# Fitting a helical minibinder to the lectin domain of mimivirus L633

The surface this binder covers is a patch of β-strands and flanking loops on the bulb-type lectin domain of putative lectin L633, from Acanthamoeba polyphaga mimivirus. A proline, a tryptophan and cysteines lie among exposed backbone groups, with charged side chains nearby. Everything said here about binding is deduced from computed structures, and neither structures nor outcomes come from experiment.

Target sequence: EIVSNGDNVLQQQQSLINGDFAASIQLDGNLCISNTKNQSVLWCSNSAELGQAPYFLLLRSDGNMCIQDSHNNPTWCSGVIGGQSPWKATLQSDGDLCINDYLGQELWCATR

Starting binder, 64 residues: MSELERLKEEARFYLRILKGFMGDSEAMRKRAYEAEHEEDVDRLRRIVENLRNIVIYYEREANQ

Modelled complex:
């Protein structure tokens, strides 16, 4: 997981891993969730090549999770508004990537 | 007007705002080209949504 008031960054080529699922930022800036056993792709942000490599994923202190390029320009954002600090972004055991607030409210999920 | 045309107008609106925050660049021109030439309504909806979410990012930065 990543948390808005702690480890809030997923670097280029780092992965969140849960069971057979991984979420990572590809070299081209696309954030994708995949099944590591069969390499199928569940979801992507569709943000490839919209900035300059390297990219990183930032869970902001306002709960909005964004992909930033090497010049710190956002190329994709989750659009989360609201909830209570801190937020967490968690790769779930079913392969979905979700943002929850301090109270456990599910504010955003990639595949929903 | 069609849903496709409406979404392209919406993308143009957000892109004007983003040019104000980010300036003109190759990436900005790529975003504009993609929005204008996308013919699948669902894919265009995702493009417009991302543009809106980035506008939200900049507006919050301005209100620190």
């Amino acid at each position: 997981e990543i948390v808005s008031n702690g480890d809030n960054v997923l670097q280029q080529q780092q992965s969140l891993i849960n069971g057979d699922f991984a979420a990572s930022i590809q070299l081209d800036g696309n954030l994708c969730i995949s099944n590591t056993k069969n390499q199928s792709v569940l979801w992507c942000s569709n943000s490839a090549e919209l900035g300059q490599a390297p990219y990183f994923l930032l869970l902001r202190s306002d709960g909005n999770m964004c992909i930033q390029d090497s010049h710190n320009n956002p190329t994709w954002c989750s659009g989360v508004i609201g909830g209570q600090s801190p937020w967490k972004a968690t790769l779930q055991s079913d392969g979905d990537l979700c943002i929850n607030d301090y109270l456990g409210q599910e504010l955003w999920c990639a595949t929903r | 007007m069609s849903e496709l045309e409406r979404l392209k107008e919406e993308a143009r609106f957000y892109l004007r705002i983003l040019k104000g925050f980010m300036g003109d660049s190759e990436a900005m021109r790529k975003r504009a080209y993609e929005a204008e030439h996308e013919e699948d309504v669902d894919r265009l909806r995702r493009i417009v949504e991302n543009l809106r979410n980035i506008v939200i990012y900049y507006e919050r930065e301005a209100n620190q």

Helix 3 of the binder supplies most of the starting interface. Its N50, N53, I54, Y57 and Y58 lie along target N73 to G79, while its R60 and E61 pair with target D62 and R60, respectively. From helix 2, K30 and R31 rest against target L50. Each mutant is built on the running best and compared with it, and residues belong to the binder unless marked as the target's.

## 1. N53I + Y57E

N53I + Y57E is predicted to diminish binding sharply. In the starting design, N53 hydrogen-bonds to the backbone of target C77 and S78, and Y57 lies against target R60, P74 and C77. The mutant cannot be placed reliably, so its contacts are unknown. A carboxylate probably suits the ring's largely nonpolar seat poorly, but either helix 3 swap could be responsible, and neither is kept.

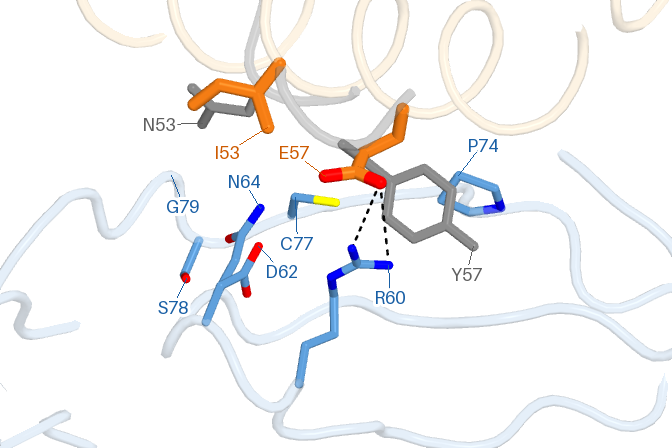
Y57E and N53I near target R60, P74, C77 and S78, with old side chains gray, new ones orange and target residues blue. Throughout, dashed lines are the polar contacts of just the one model drawn; the text counts only contacts that most of the models share.

## 2. D42G + R60Y

Computed binding goes up with D42G + R60Y. Position 42 on helix 3 has no lasting contact before or after. At position 60, tyrosine gives up the salt bridge to target D62 and a hydrogen bond to the target V80 backbone, yet still leans on target D62, while Y57 gains target C66. Better packing may outweigh the lost polar contacts, though the swaps are not separated. Both enter the running best.

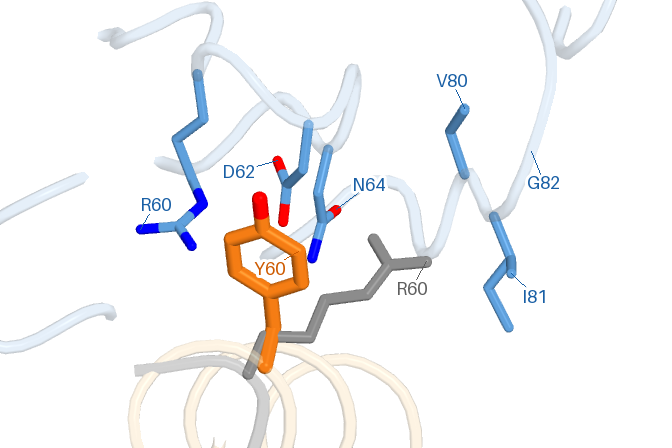
R60Y beside target R60, D62, V80 and I81.

## 3. E61Y

The modelled interaction gets much weaker with E61Y. The helix 3 glutamate forms a salt bridge with target R60, whereas tyrosine only grazes target R60 and D62. N50 also loses its hydrogen bond to the target C77 backbone. Because this swap comes alone, it is good evidence that the charge pair matters, and E61 stays.

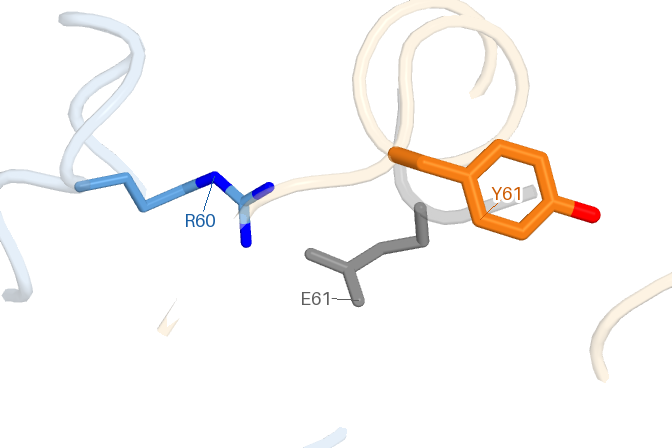
E61Y next to target R60.

## 4. K30E + R31T

Predicted affinity decreases steeply with K30E + R31T. Beforehand, both helix 2 residues cover target L50, with K30 also touching target E49 and R31 bonding to the target T75 backbone. E30 makes no stable contact, and T31 only brushes target L50. Shorter reach and repulsion from target E49 are both plausible causes. The pair is dropped.

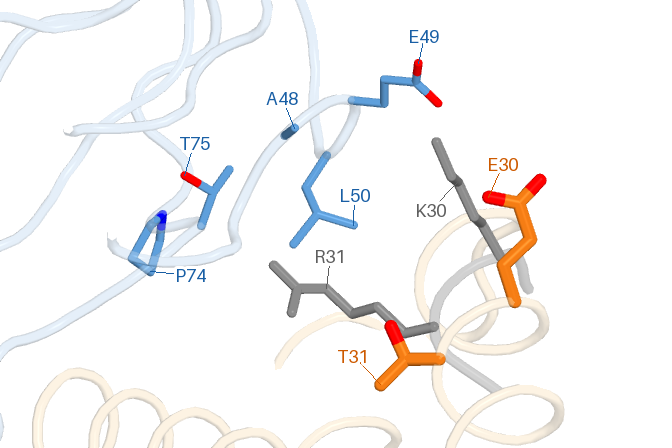
R31T and K30E with target E49, L50, P74 and T75.

## 5. E34M + N50I

E34M + N50I is predicted to weaken binding. Position 34 on helix 2 scarcely reaches target L50 in either form. On helix 3, isoleucine preserves the packing of N50 against target W76, but its side chain cannot hydrogen-bond to the backbone of target T75 and C77. Losing the amide is the likelier explanation, and neither swap is retained.

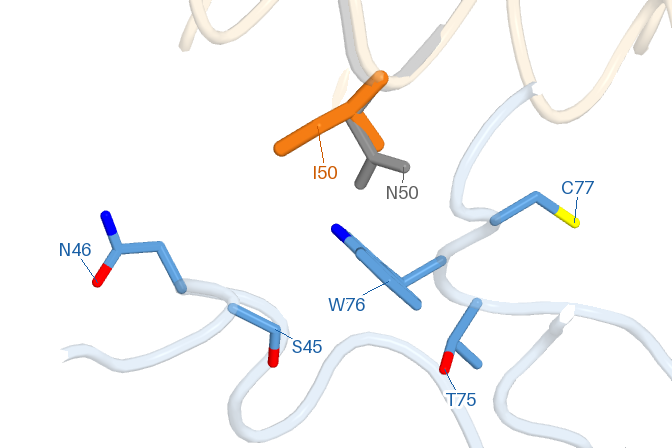
N50I among target T75, W76 and C77.

## 6. R46Q + N53G

With R46Q + N53G, predicted affinity increases. Glutamine maintains the arginine's hydrogen bond to the target C44 backbone. Glycine surrenders the asparagine's contacts with target C77 to G79, but its own backbone bonds to target N64, and I54 now reaches target C77. Removing a side chain may let helix 3 settle closer, although Q46 could contribute too. Both swaps are carried forward.

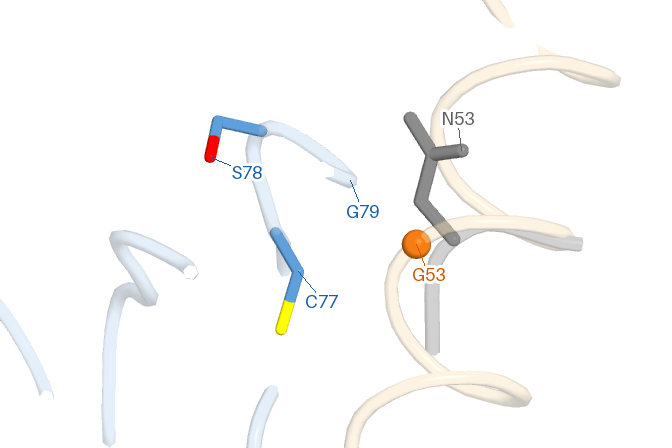
N53G opposite target C77, S78 and G79.

## 7. H37R + E39T

H37R + E39T leaves computed binding essentially unchanged. Position 37 in helix 2 and position 39 in the following loop do not engage the target with either side chain. N50 and G53 lose hydrogen bonds to the target at no evident cost, a caution against leaning too hard on any one modelled bond. The running best stands.

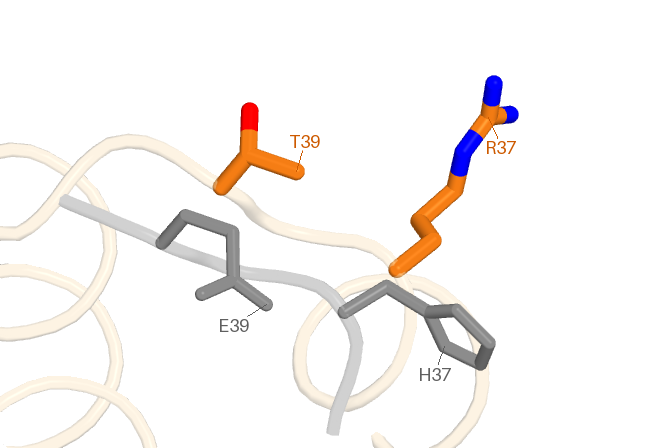
H37R and E39T, with no target residue near enough to draw.

## 8. I54F + Y60K

Predicted affinity holds about level with I54F + Y60K. On helix 3, phenylalanine covers target P74 to W76 where isoleucine covers target T75 to C77, and lysine replaces tyrosine against target D62. K30 and R31 leave target L50, perhaps offset by new hydrogen bonds to target N46 and W43. The pair is tolerated but not adopted.

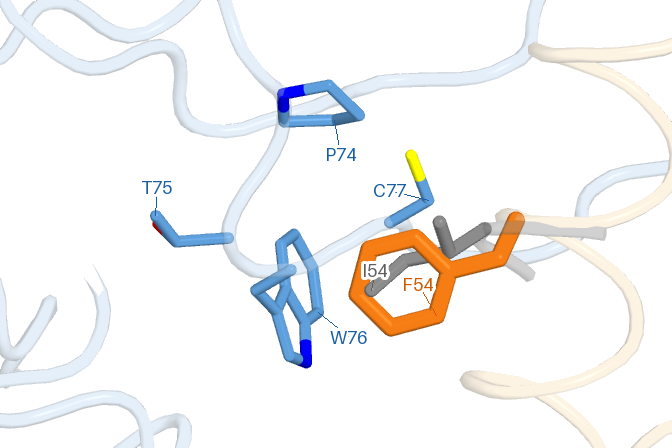
I54F over target P74, T75, W76 and C77.

## 9. M1F + L44M

The modelled interaction is much the same after M1F + L44M. Neither the N-terminal residue nor position 44 on helix 3 has a persistent target contact, before or after. These hydrophobic exchanges seem to leave the interface alone, and they are not kept.

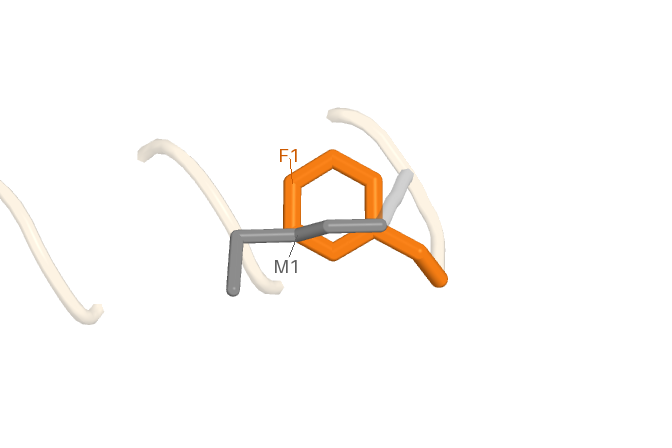
M1F, with no target residue within drawing range.

## 10. A27L + E39T

A27L + E39T is predicted to boost binding. On helix 2, alanine hardly reaches target L50, while leucine packs against it and R31 shifts away to bond with the target P74 backbone. Loop residue T39 remains off the interface and was part of the neutral mutant 7, so the nonpolar leucine pairing is the probable, though unproven, source of the gain. Both swaps join the running best.

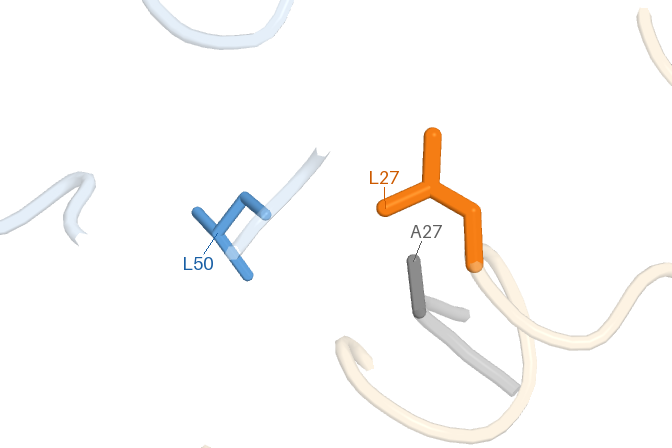
A27L beside target L50.

## 11. E9M + E26D

Computed binding hardly moves with E9M + E26D. Position 9 on helix 1 loses a charge and position 26 on helix 2 gets a shorter acid, but neither holds a target contact in either form. That probably explains the indifference, and the running best is unchanged.

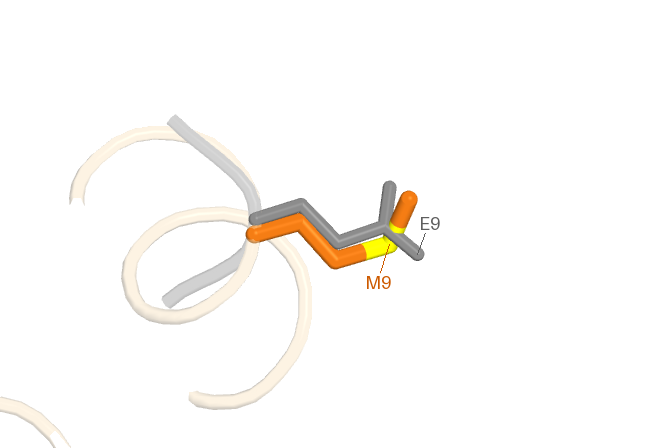
E9M, with no target residue close enough to show.

## 12. Q46N + Y57N

Computed binding goes down a long way with Q46N + Y57N. The shorter amide at position 46 loses the hydrogen bonds to the backbone of target C44 and S45. N57 still touches target C66 and C77 and bonds to target R60, but lacks the ring's packing against target R60 and P74. Both helix 3 swaps sacrifice reach, so either may be costly, and both are discarded.

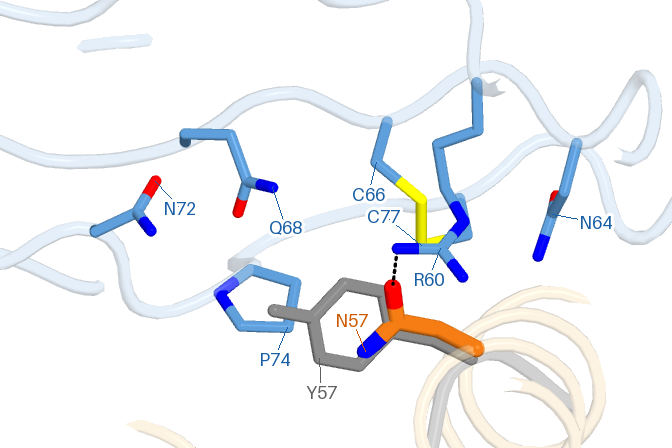
Y57N amid target R60, C66, P74 and C77.

## 13. Y33R

The modelled interaction gets stronger with Y33R. Neither side chain at this helix 2 position makes a sustained target contact. Elsewhere, R31 returns to target L50 and T75, and N50 trades backbone bonds at target T75 and C77 for target S45. The gain belongs to this lone swap, but the contacts do not clearly explain it. R33 is carried forward.

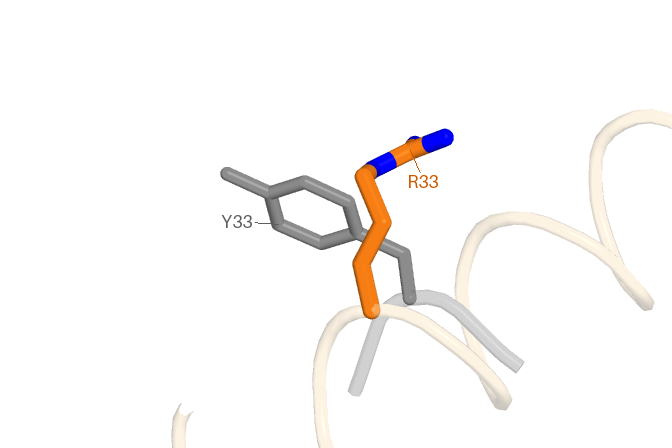
Y33R, with no target residue near enough to appear.

## 14. R31I + N50W

R31I + N50W is predicted to weaken binding greatly. I31 on helix 2 loses the arginine's hold on target L50 and T75. On helix 3, W50 spreads over target L50, T75 and W76, bonding to target T75 in place of target S45 and W76. Meanwhile K30 lets go of target E49 and L50, and Q46 of target C44. The bulky indole may unseat other contacts, though I31 could share the blame. Neither is kept.

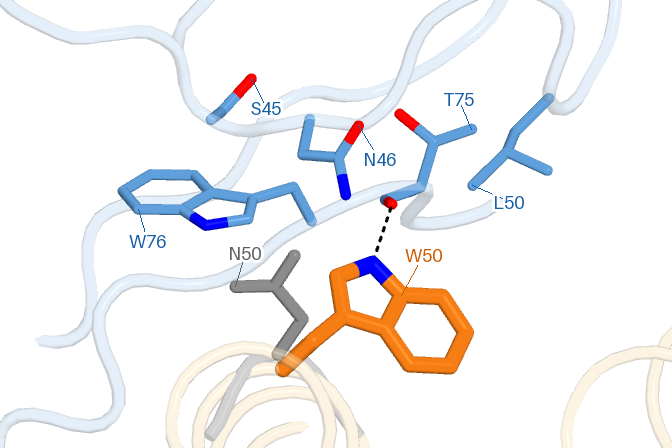
N50W with target S45, L50, T75 and W76.

## 15. I54V + I56N

Predicted affinity decreases with I54V + I56N. On helix 3, the smaller V54 keeps target W76 and exchanges target T75 for target P74 and C77. I56 packs against target G79 and I81, whereas N56 keeps the latter contact and hydrogen-bonds to the former's backbone. That bond may not repay the lost nonpolar bulk, and both isoleucines stay.

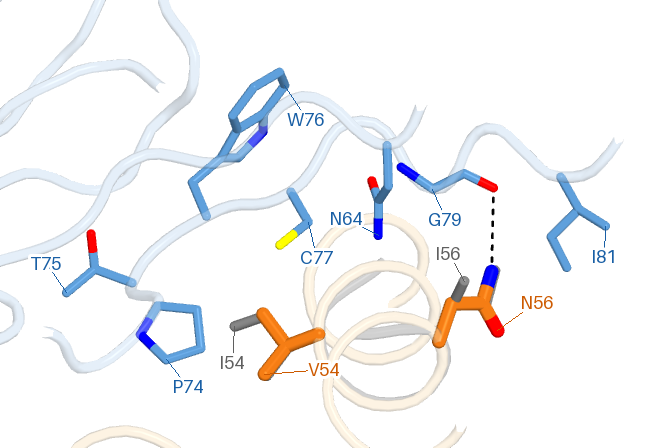
I54V and I56N along target P74 to C77, G79 and I81.

## 16. R31L + V48A

R31L + V48A is predicted to strengthen binding. L31 on helix 2 forgoes the hydrogen bond to target T75 but stays against target L50, which T31 and I31 failed to do. Position 48 on helix 3 remains off the interface. N50 regains the backbone of target T75 and C77, and Q46 bonds to target N46. Position 31 appears to need nonpolar reach more than charge, although an indirect effect of V48A is possible. Both enter the running best.

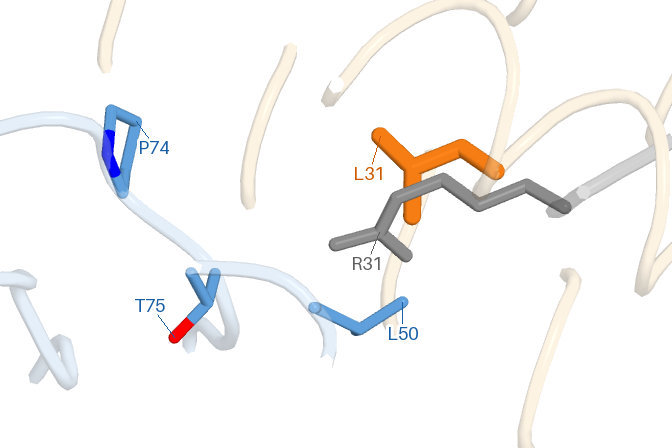
R31L near target L50, P74 and T75.

## 17. I56W + Y60A

The modelled interaction gets weaker with I56W + Y60A. On helix 3, tryptophan adds target V80 to the isoleucine's contacts, but alanine loses the tyrosine's hydrogen bond to target S61 and only skims target D62. L31 also leaves target L50. The cost could come from the missing tyrosine or from accommodating the indole, and the mutant is set aside.

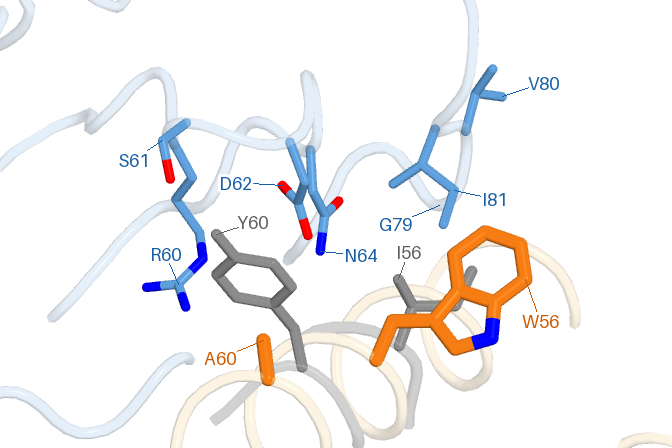
I56W and Y60A by target S61, D62 and G79 to I81.

## 18. E26D + V55A

E26D + V55A makes no appreciable difference to predicted affinity. Aspartate on helix 2 loses only a glancing touch on target Q52, and position 55 on helix 3 has no lasting contact either way. Both sites seem peripheral to the interface, and neither swap is adopted.

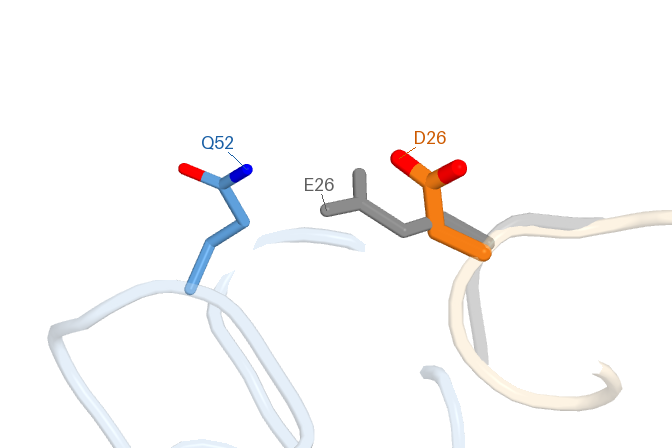
E26D near target Q52.

## 19. I54M + I56F

I54M + I56F is predicted to diminish binding severely. M54 exchanges target C77 for target T75 and W76, while F56 keeps target I81 but loses target G79. Farther off, K30 loses its bond to target E49, and L31 its contact with target L50. The reshaped helix 3 face may shift the whole binder, but the swaps cannot be judged separately. The running best stays.

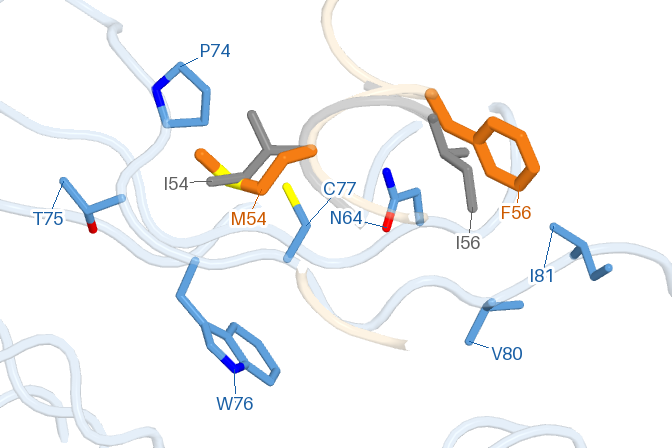
I54M and I56F against target P74 to C77, V80 and I81.

## The resulting design and what the target wants

The best design overall is mutant 16, with predicted binding far stronger than at the start and a confidently modelled interface. It carries A27L + R31L + Y33R + E39T + D42G + R46Q + V48A + N53G + R60Y.

Final sequence: MSELERLKEEARFYLRILKGFMGDSELMRKLAREAEHETDVGRLRQIAENLRGIVIYYEYEANQ

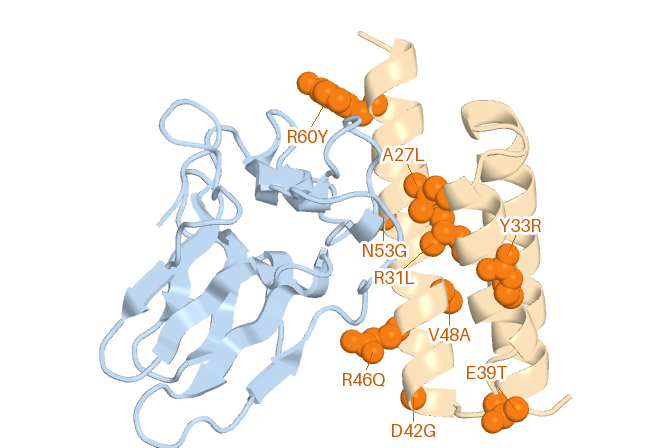
The whole final complex, with the target pale blue, the binder pale orange and side chains that differ from the start as orange spheres.

The predictions favor a helix 3 that fits closely along target P74 to I81. Its nonpolar face uses I54 on target P74 and C77, I56 on target G79 and I81, Y58 on target P74, and the ring of Y57 across target R60, C66, P74 and C77. Glycine at position 53 offers its backbone to target N64.

Around that face, they favor amides at positions 46 and 50 that reach the target's backbone, a substantial side chain such as tyrosine at position 60 against target D62, and glutamate at position 61 for target R60, the contact most directly tested. R52 adds a bond to the target G79 backbone. On helix 2, leucines at positions 27 and 31 join K30 around target L50, and arginine is preferred at position 33 for reasons the contacts leave open.

The predictions argue most clearly against giving up the E61 salt bridge. With the caution that paired swaps demand, they also disfavor an acid at position 30, β-branched residues at 31, a shorter amide at 46, hydrophobic replacements at 50, alanine at 60 and loss of the ring at 57. Every mutant that replaces I56 also has weaker computed binding, whereas most swaps away from the interface appear to change little.